Researcher: The target is prefoldin subunit beta from the DPANN group: MADQKKIQELQILEQNLQGILMQRQAFELEINETENALKEIDKSNEDVYKIVGQIMLKTGKETVTKELEEKNKVFLLRVKSIEKQENTIKDQIEKLRSELQKK
The starting design is a 91-residue minibinder: SRKDKETSIKLGGESLTVDLKFTREGDNIRIDIVSIDSDGKTSSETRVIPANDDGLVDFQEEIERFVSKYVPLSTAFEFADELLAALLQLL

Predicted starting complex, target first:
Amino acid sequence: MADQKKIQELQILEQNLQGILMQRQAFELEINETENALKEIDKSNEDVYKIVGQIMLKTGKETVTKELEEKNKVFLLRVKSIEKQENTIKDQIEKLRSELQKK
Amino acid sequence: SRKDKETSIKLGGESLTVDLKFTREGDNIRIDIVSIDSDGKTSSETRVIPANDDGLVDFQEEIERFVSKYVPLSTAFEFADELLAALLQLL
């Protein structure tokens, strides 16, 4: 009974860990794309275009840069949060595995 | 001040509404929280967090976990992003 409940909890934690790792990869991709866009905007002396729905609007370089920098700050904090969650889940998995391997 | 000393966001859907008011107080941020569930049950709480990245992340994790009980995970992530964006304006 107790060991069966711990095995079920372990399975849930392992599934959660997989989800967390996929989330980290997704945010790291967003950070990379945002940094690449900032590099391309920095190379240009001209206004840029942004897509709003199906419409492309000419917008200021400084405005888009500010928006991308703010977005990137949020993404970086999210990765920091996800890394903490990953470490917590890994510790919980190791604890349950140790308990299931009783002497 | 160019940074808002106070800001607020509302997080929610059909099953939960969370109103958050943030006030910068020195090296801290005071957070006034009012939540209302689908049955109309309300709760209110005040928290104080450090006005730094670690304080913001710790609070965002707590709210994301709480909200994810009431909304799909993707919605909880969107709220977490909006929450961090609002709190960053106070740093």
């Amino acid at each position: 009974m107790a060991d069966q409940k711990k095995i079920q909890e372990l399975q849930i934690l392992e599934q959660n860990l997989q989800g967390i790792l996929m989330q980290r990869q997704a945010f790291e991709l967003e950070i990379n794309e945002t940094e690449n866009a900032l590099k391309e905007i920095d190379k240009s002396n001209e206004d840029v275009y942004k897509i709003v729905g199906q419409i492309m609007l000419k917008t200021g370089k400084e405005t888009v840069t500010k928006e991308l920098e703010e977005k990137n700050k949020v993404f970086l904090l999210r990765v920091k949060s996800i890394e903490k969650q990953e470490n917590t889940i890994k510790d919980q998995i190791e604890k349950l595995r140790s308990e299931l391997q009783k002497k | 001040s160019r940074k808002d000393k106070e800001t607020s966001i509302k997080l929610g859907g059909e099953s939960l509404t969370v109103d958050l008011k943030f006030t910068r107080e020195g090296d801290n941020i005071r957070i006034d929280i009012v939540s209302i569930d689908s049955d109309g049950k309300t709760s209110s709480e005040t928290r104080v967090i450090p006005a730094n990245d670690d304080g913001l992340v710790d609070f965002q994790e707590e709210i994301e976990r709480f909200v994810s009980k009431y909304v799909p995970l993707s919605t909880a992530f969107e709220f977490a992003d909006e929450l961090l964006a609002a709190l960053l304006q106070l740093l």
Where do they meet?

Modeller: Two binder helices lie against a helical, positively charged surface. Binder V57, L84 and L88 gather around target L77, while acidic side chains pair with target R78, K80 and K84. Every structure here, and every gain, loss or tie, is computed rather than measured.

Researcher: Take V to S at position 57, in helix 1, with E to P at 64.

Modeller: Predicted binding is far weaker, with no reliable pose. V57 rests on target L77 and S81, and E64 pairs with target R78. Serine offers less nonpolar surface, while proline removes the charge and may distort the helix.

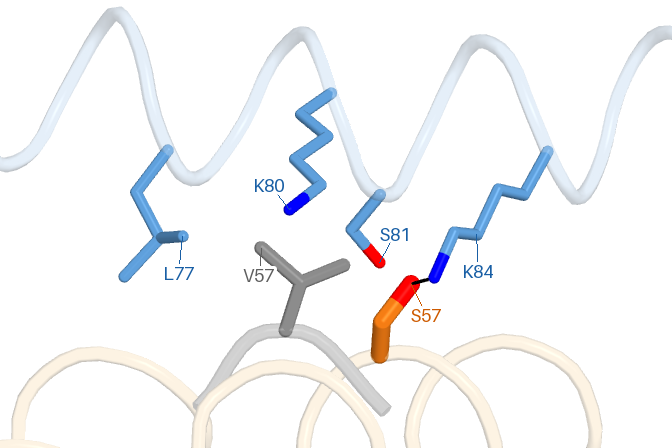
V to S at 57 beside target L77 and S81, with the old side chain gray, the new orange and the target blue. Throughout, dashed lines are the polar contacts of just the one model drawn; a bond that most other predictions lack is treated as absent in the text.

Researcher: And L to N at position 84, in helix 2?

Modeller: It ranks worse, and its placement is uncertain. Leucine nestles against target V74, L77 and R78, a largely greasy patch that probably suits a polar amide poorly.

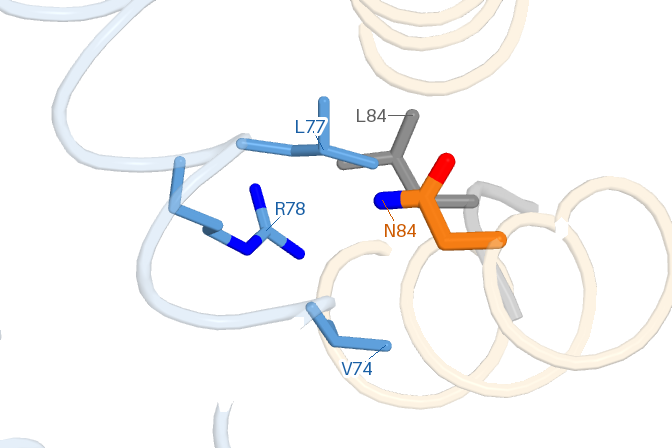
L to N at 84, with target V74, L77 and R78.

Researcher: What about V to S at 57, E to W at 64 and L to M at 84?

Modeller: Computed binding goes down, without a dependable pose. Two packing residues change and a salt bridge to target R78 is removed, so the blame cannot be divided.

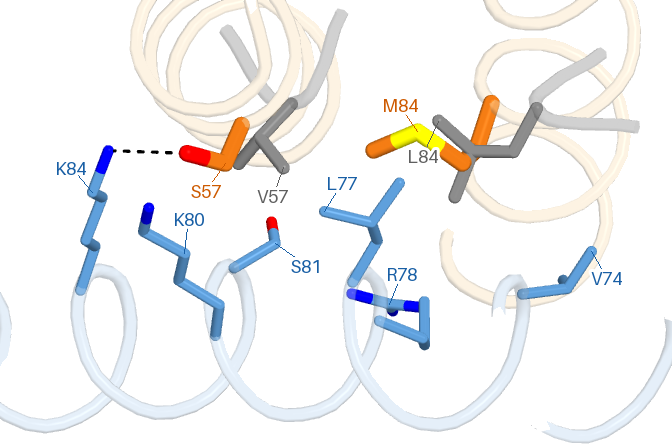
V to S at 57 and L to M at 84, around target L77.

Researcher: Q to E at position 60, with L to I at 73?

Modeller: This mutant comes out ahead in the prediction and becomes the incumbent, the best design so far. Q60 only grazes target R78 and S81, whereas glutamate forms a salt bridge and a hydrogen bond with them, respectively. Binder E61 shifts from target S81 to Q85. Neither residue at 73 makes steady contact, so the new charge is the likelier cause.

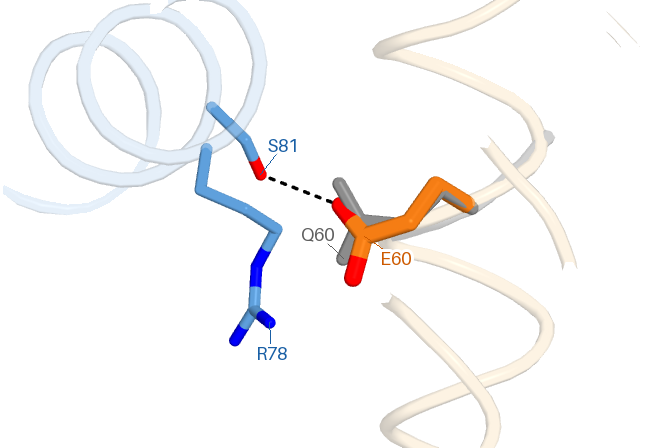
Q to E at 60, with target R78 and S81.

Researcher: S to L at position 68, in helix 1?

Modeller: Predicted binding is about the same, and serine stays. Neither side chain holds a contact with the target.

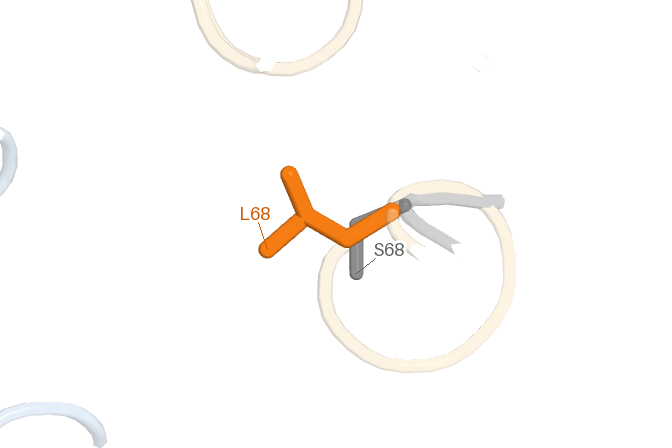
S to L at 68, with no target residue nearby.

Researcher: L to M at position 88, in helix 2?

Modeller: Computed binding drops sharply, leaving no trustworthy pose. Leucine fits against target K73, V74 and L77. Methionine is also hydrophobic, so leucine's branched shape may be what matters.

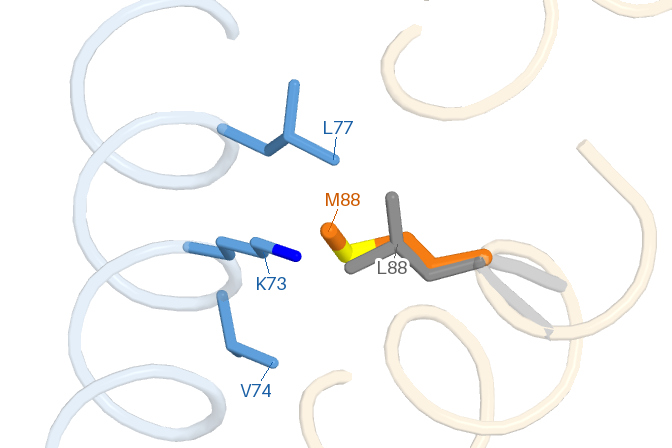
L to M at 88, overlaid on the earlier pose beside target K73, V74 and L77.

Researcher: D to T at position 81, on the same helix?

Modeller: It ranks better and is carried forward. Aspartate touches target V74 and forms a salt bridge with R78; threonine instead packs against R78 and hydrogen-bonds to it. Binder D53 gains a salt bridge to target K73, while binder L84 loses target V74. With binder E60 and E64 already beside that arginine, a neutral partner may suit it better than another acid.

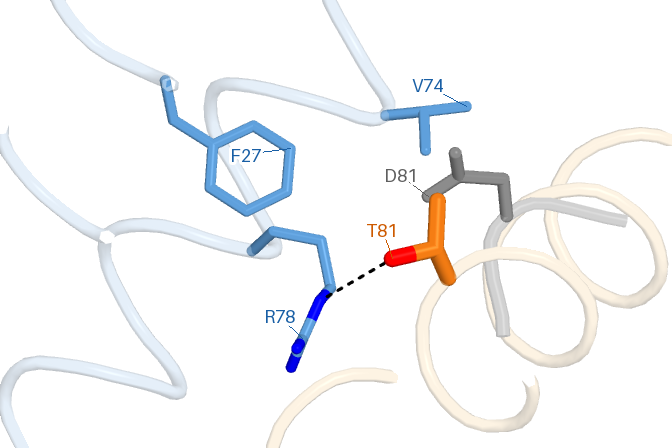
D to T at 81, with target F27, V74 and R78.

Researcher: V to I at 57, I to V at 73 and A to S at 85?

Modeller: The mutant falls behind in the prediction. Position 57 keeps target L77, K80 and S81, position 73 loses a faint touch on target N16, and 85 still skims target V74. These contacts don't explain the decline.

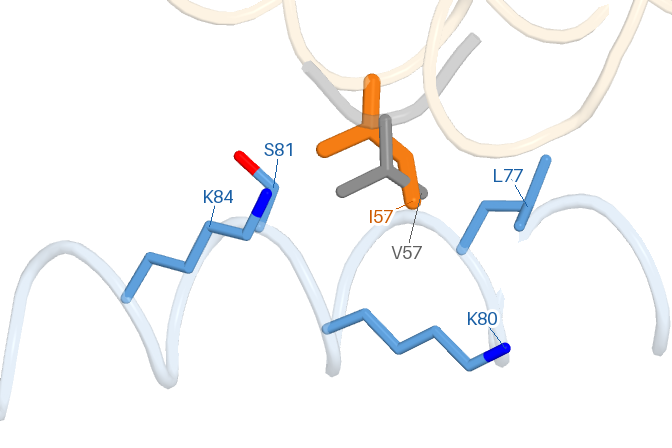
V to I at 57, with target L77, K80, S81 and K84.

Researcher: E to K at position 61, with E to I at 64?

Modeller: Predicted binding is much weaker, and no convincing pose emerges. Both glutamates contact target Q85, and E64 also pairs with R78. Removing two acids and adding a lysine probably clashes with this positive surface.

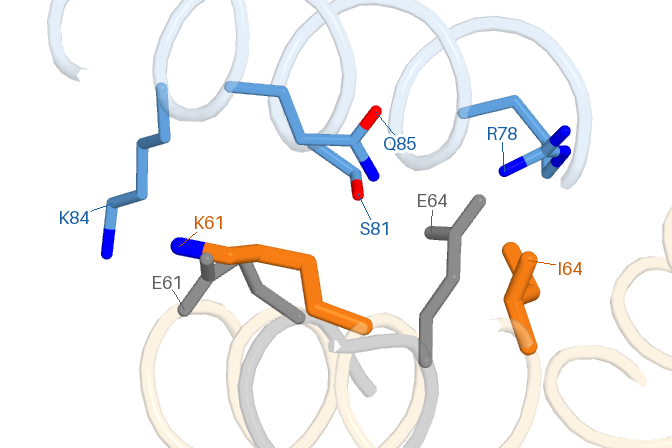
E to K at 61 and E to I at 64, near target R78, K84 and Q85.

Researcher: L to P at 56, E to Q at 64 and L to N at 88?

Modeller: It ranks far worse, with its position unresolved. L56 has no steady target contact, but proline could disrupt helix 1. Glutamine cannot keep the salt bridge to target R78, and asparagine puts a polar group where leucine covers target V74 and L77. Any of these could contribute.

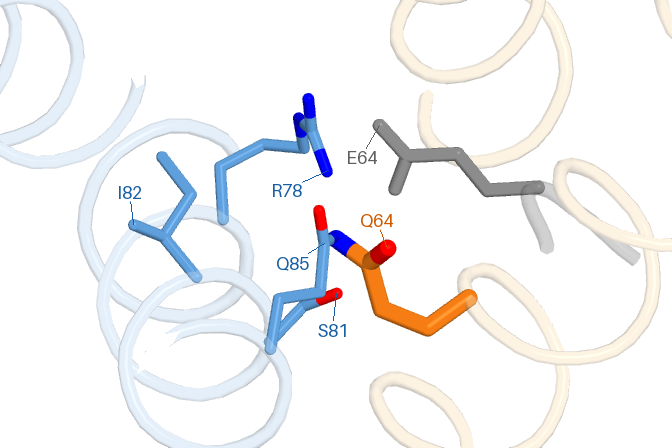
E to Q at 64, overlaid on the earlier pose near target R78 and Q85.

Researcher: E to A at 61, R to L at 65 and F to S at 77?

Modeller: Computed binding goes up, making this the incumbent. Alanine keeps target Q85 and adds S81. R65 has no lasting contact, but leucine reaches target Q85, T88 and I89. In helix 2, serine gives up phenylalanine's packing on target F27, R78 and I82, keeps Q23 and hydrogen-bonds to R78. The new nonpolar patch and the shedding of a positive charge plausibly help, though no mutation is isolated.

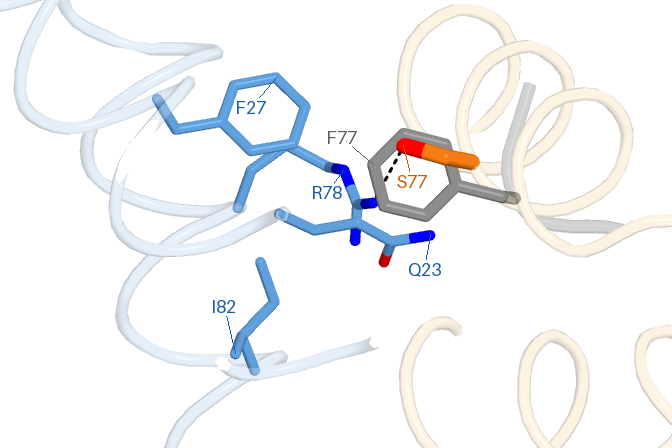
F to S at 77, with target Q23, F27, R78 and I82.

Researcher: D to Y at position 19, in strand 2, with S to L at 68?

Modeller: Predicted binding is stronger, and both mutations stay. Position 19 has no steady target contact either way, while leucine brushes target N16, I20 and Q85, which serine does not. That leucine alone was neutral earlier, so tyrosine or the altered surroundings may matter; the contacts leave it open.

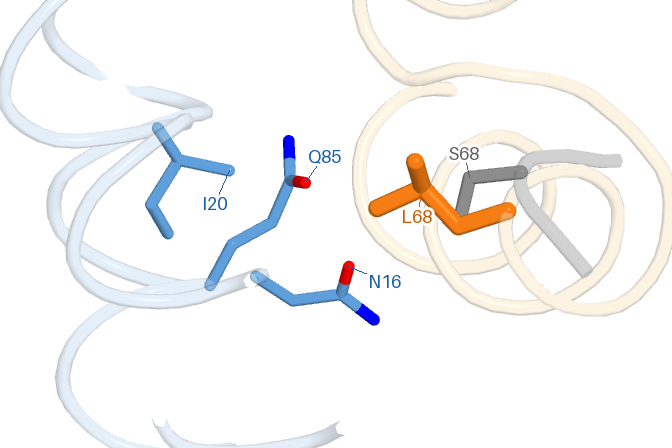
S to L at 68, with target N16, I20 and Q85.

Researcher: E to V at 60, L to G at 65 and S to F at 77?

Modeller: This comes out far behind in the prediction. Valine loses the salt bridge to target R78 and the hydrogen bond to S81. Glycine gives up target T88 and I89, and may loosen the helix. Phenylalanine regains target F27 and I82 but sacrifices hydrogen bonds to Q23 and R78. The restored aromatic packing apparently cannot offset these losses.

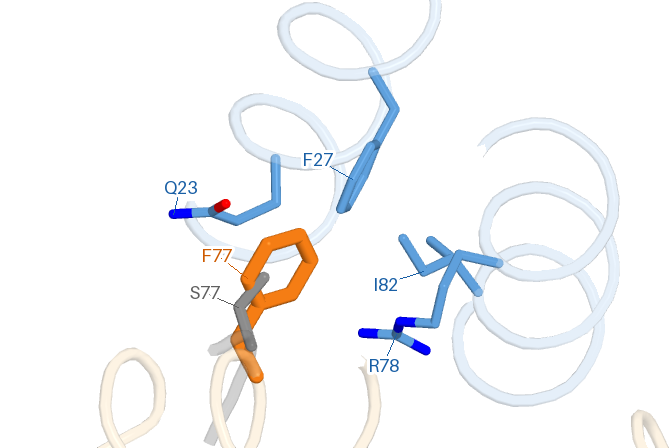
S to F at 77, with target Q23, F27, R78 and I82.

Researcher: A to Y at position 61, with L to P at 65?

Modeller: Computed binding goes down steeply, and no pose is credible. Alanine lies against target S81 and Q85, where tyrosine may be too bulky. Proline replaces the leucine covering target T88 and I89 and could bend the helix.

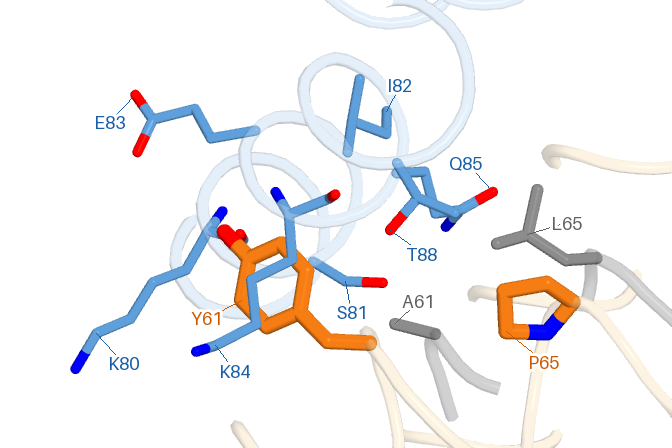
A to Y at 61 and L to P at 65, overlaid on the earlier pose near target S81, Q85 and T88.

Researcher: A to S at 61, with I to V at 73?

Modeller: It ranks about level, so the incumbent stands. Serine keeps target S81 but loses Q85. I73 now lies on target G19, I20 and Q23, and valine trades Q23 for N16. These similarly sized replacements seem tolerated together.

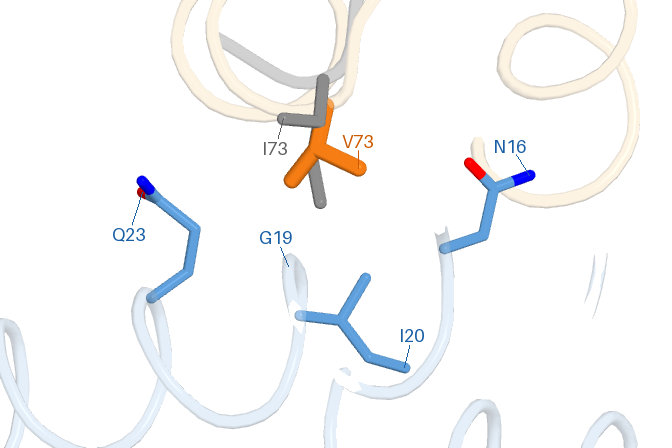
I to V at 73, with target N16, G19, I20 and Q23.

Researcher: D to Y at position 58, in helix 1?

Modeller: Computed binding is essentially unchanged, and aspartate stays. Tyrosine loses the salt bridge to target K84 without adding a steady contact, suggesting that this pair is dispensable.

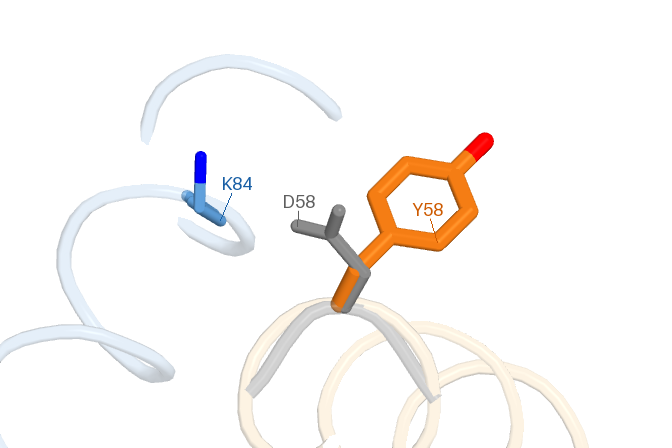
D to Y at 58, with target K84.

Researcher: Which design is best overall?

Modeller: The incumbent, which combines Y19, E60, A61, L65, L68, I73, S77 and T81. It ranks far better than the start, with a confidently predicted interface: SRKDKETSIKLGGESLTVYLKFTREGDNIRIDIVSIDSDGKTSSETRVIPANDDGLVDFEAEIELFVLKYVPISTASEFATELLAALLQLL

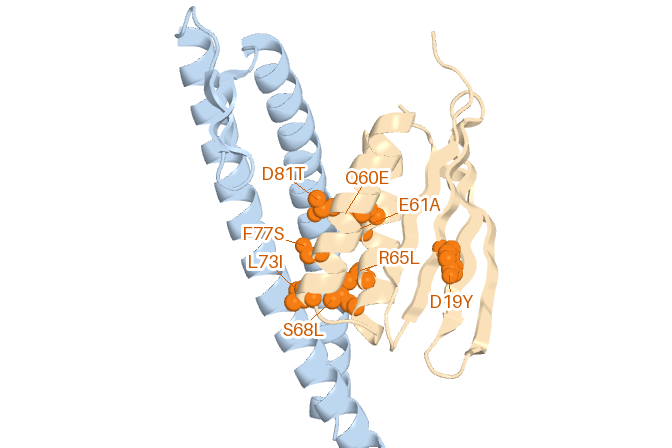
The final complex, with the target pale blue, the binder pale orange and the changed side chains as orange spheres.

Researcher: What does this target want from a binder?

Modeller: The predictions favor nonpolar packing flanked by acids. Binder V57, L84 and L88 cover target L77, with the clearest evidence for leucine at 84 and 88. Binder L65 extends the packing to target T88 and I89, and I73 to target I20. Around target R78, they favor glutamates at binder 60 and 64 and small hydroxyl side chains at 77 and 81, though only threonine's benefit is isolated. Alanine or serine fits at 61, and the acid at 58 looks optional.

They argue against asparagine at 84 and methionine at 88. On evidence from combined mutations, also avoid proline or glycine within helix 1, lysine or tyrosine at 61, and removing the acids that face target R78 from that helix.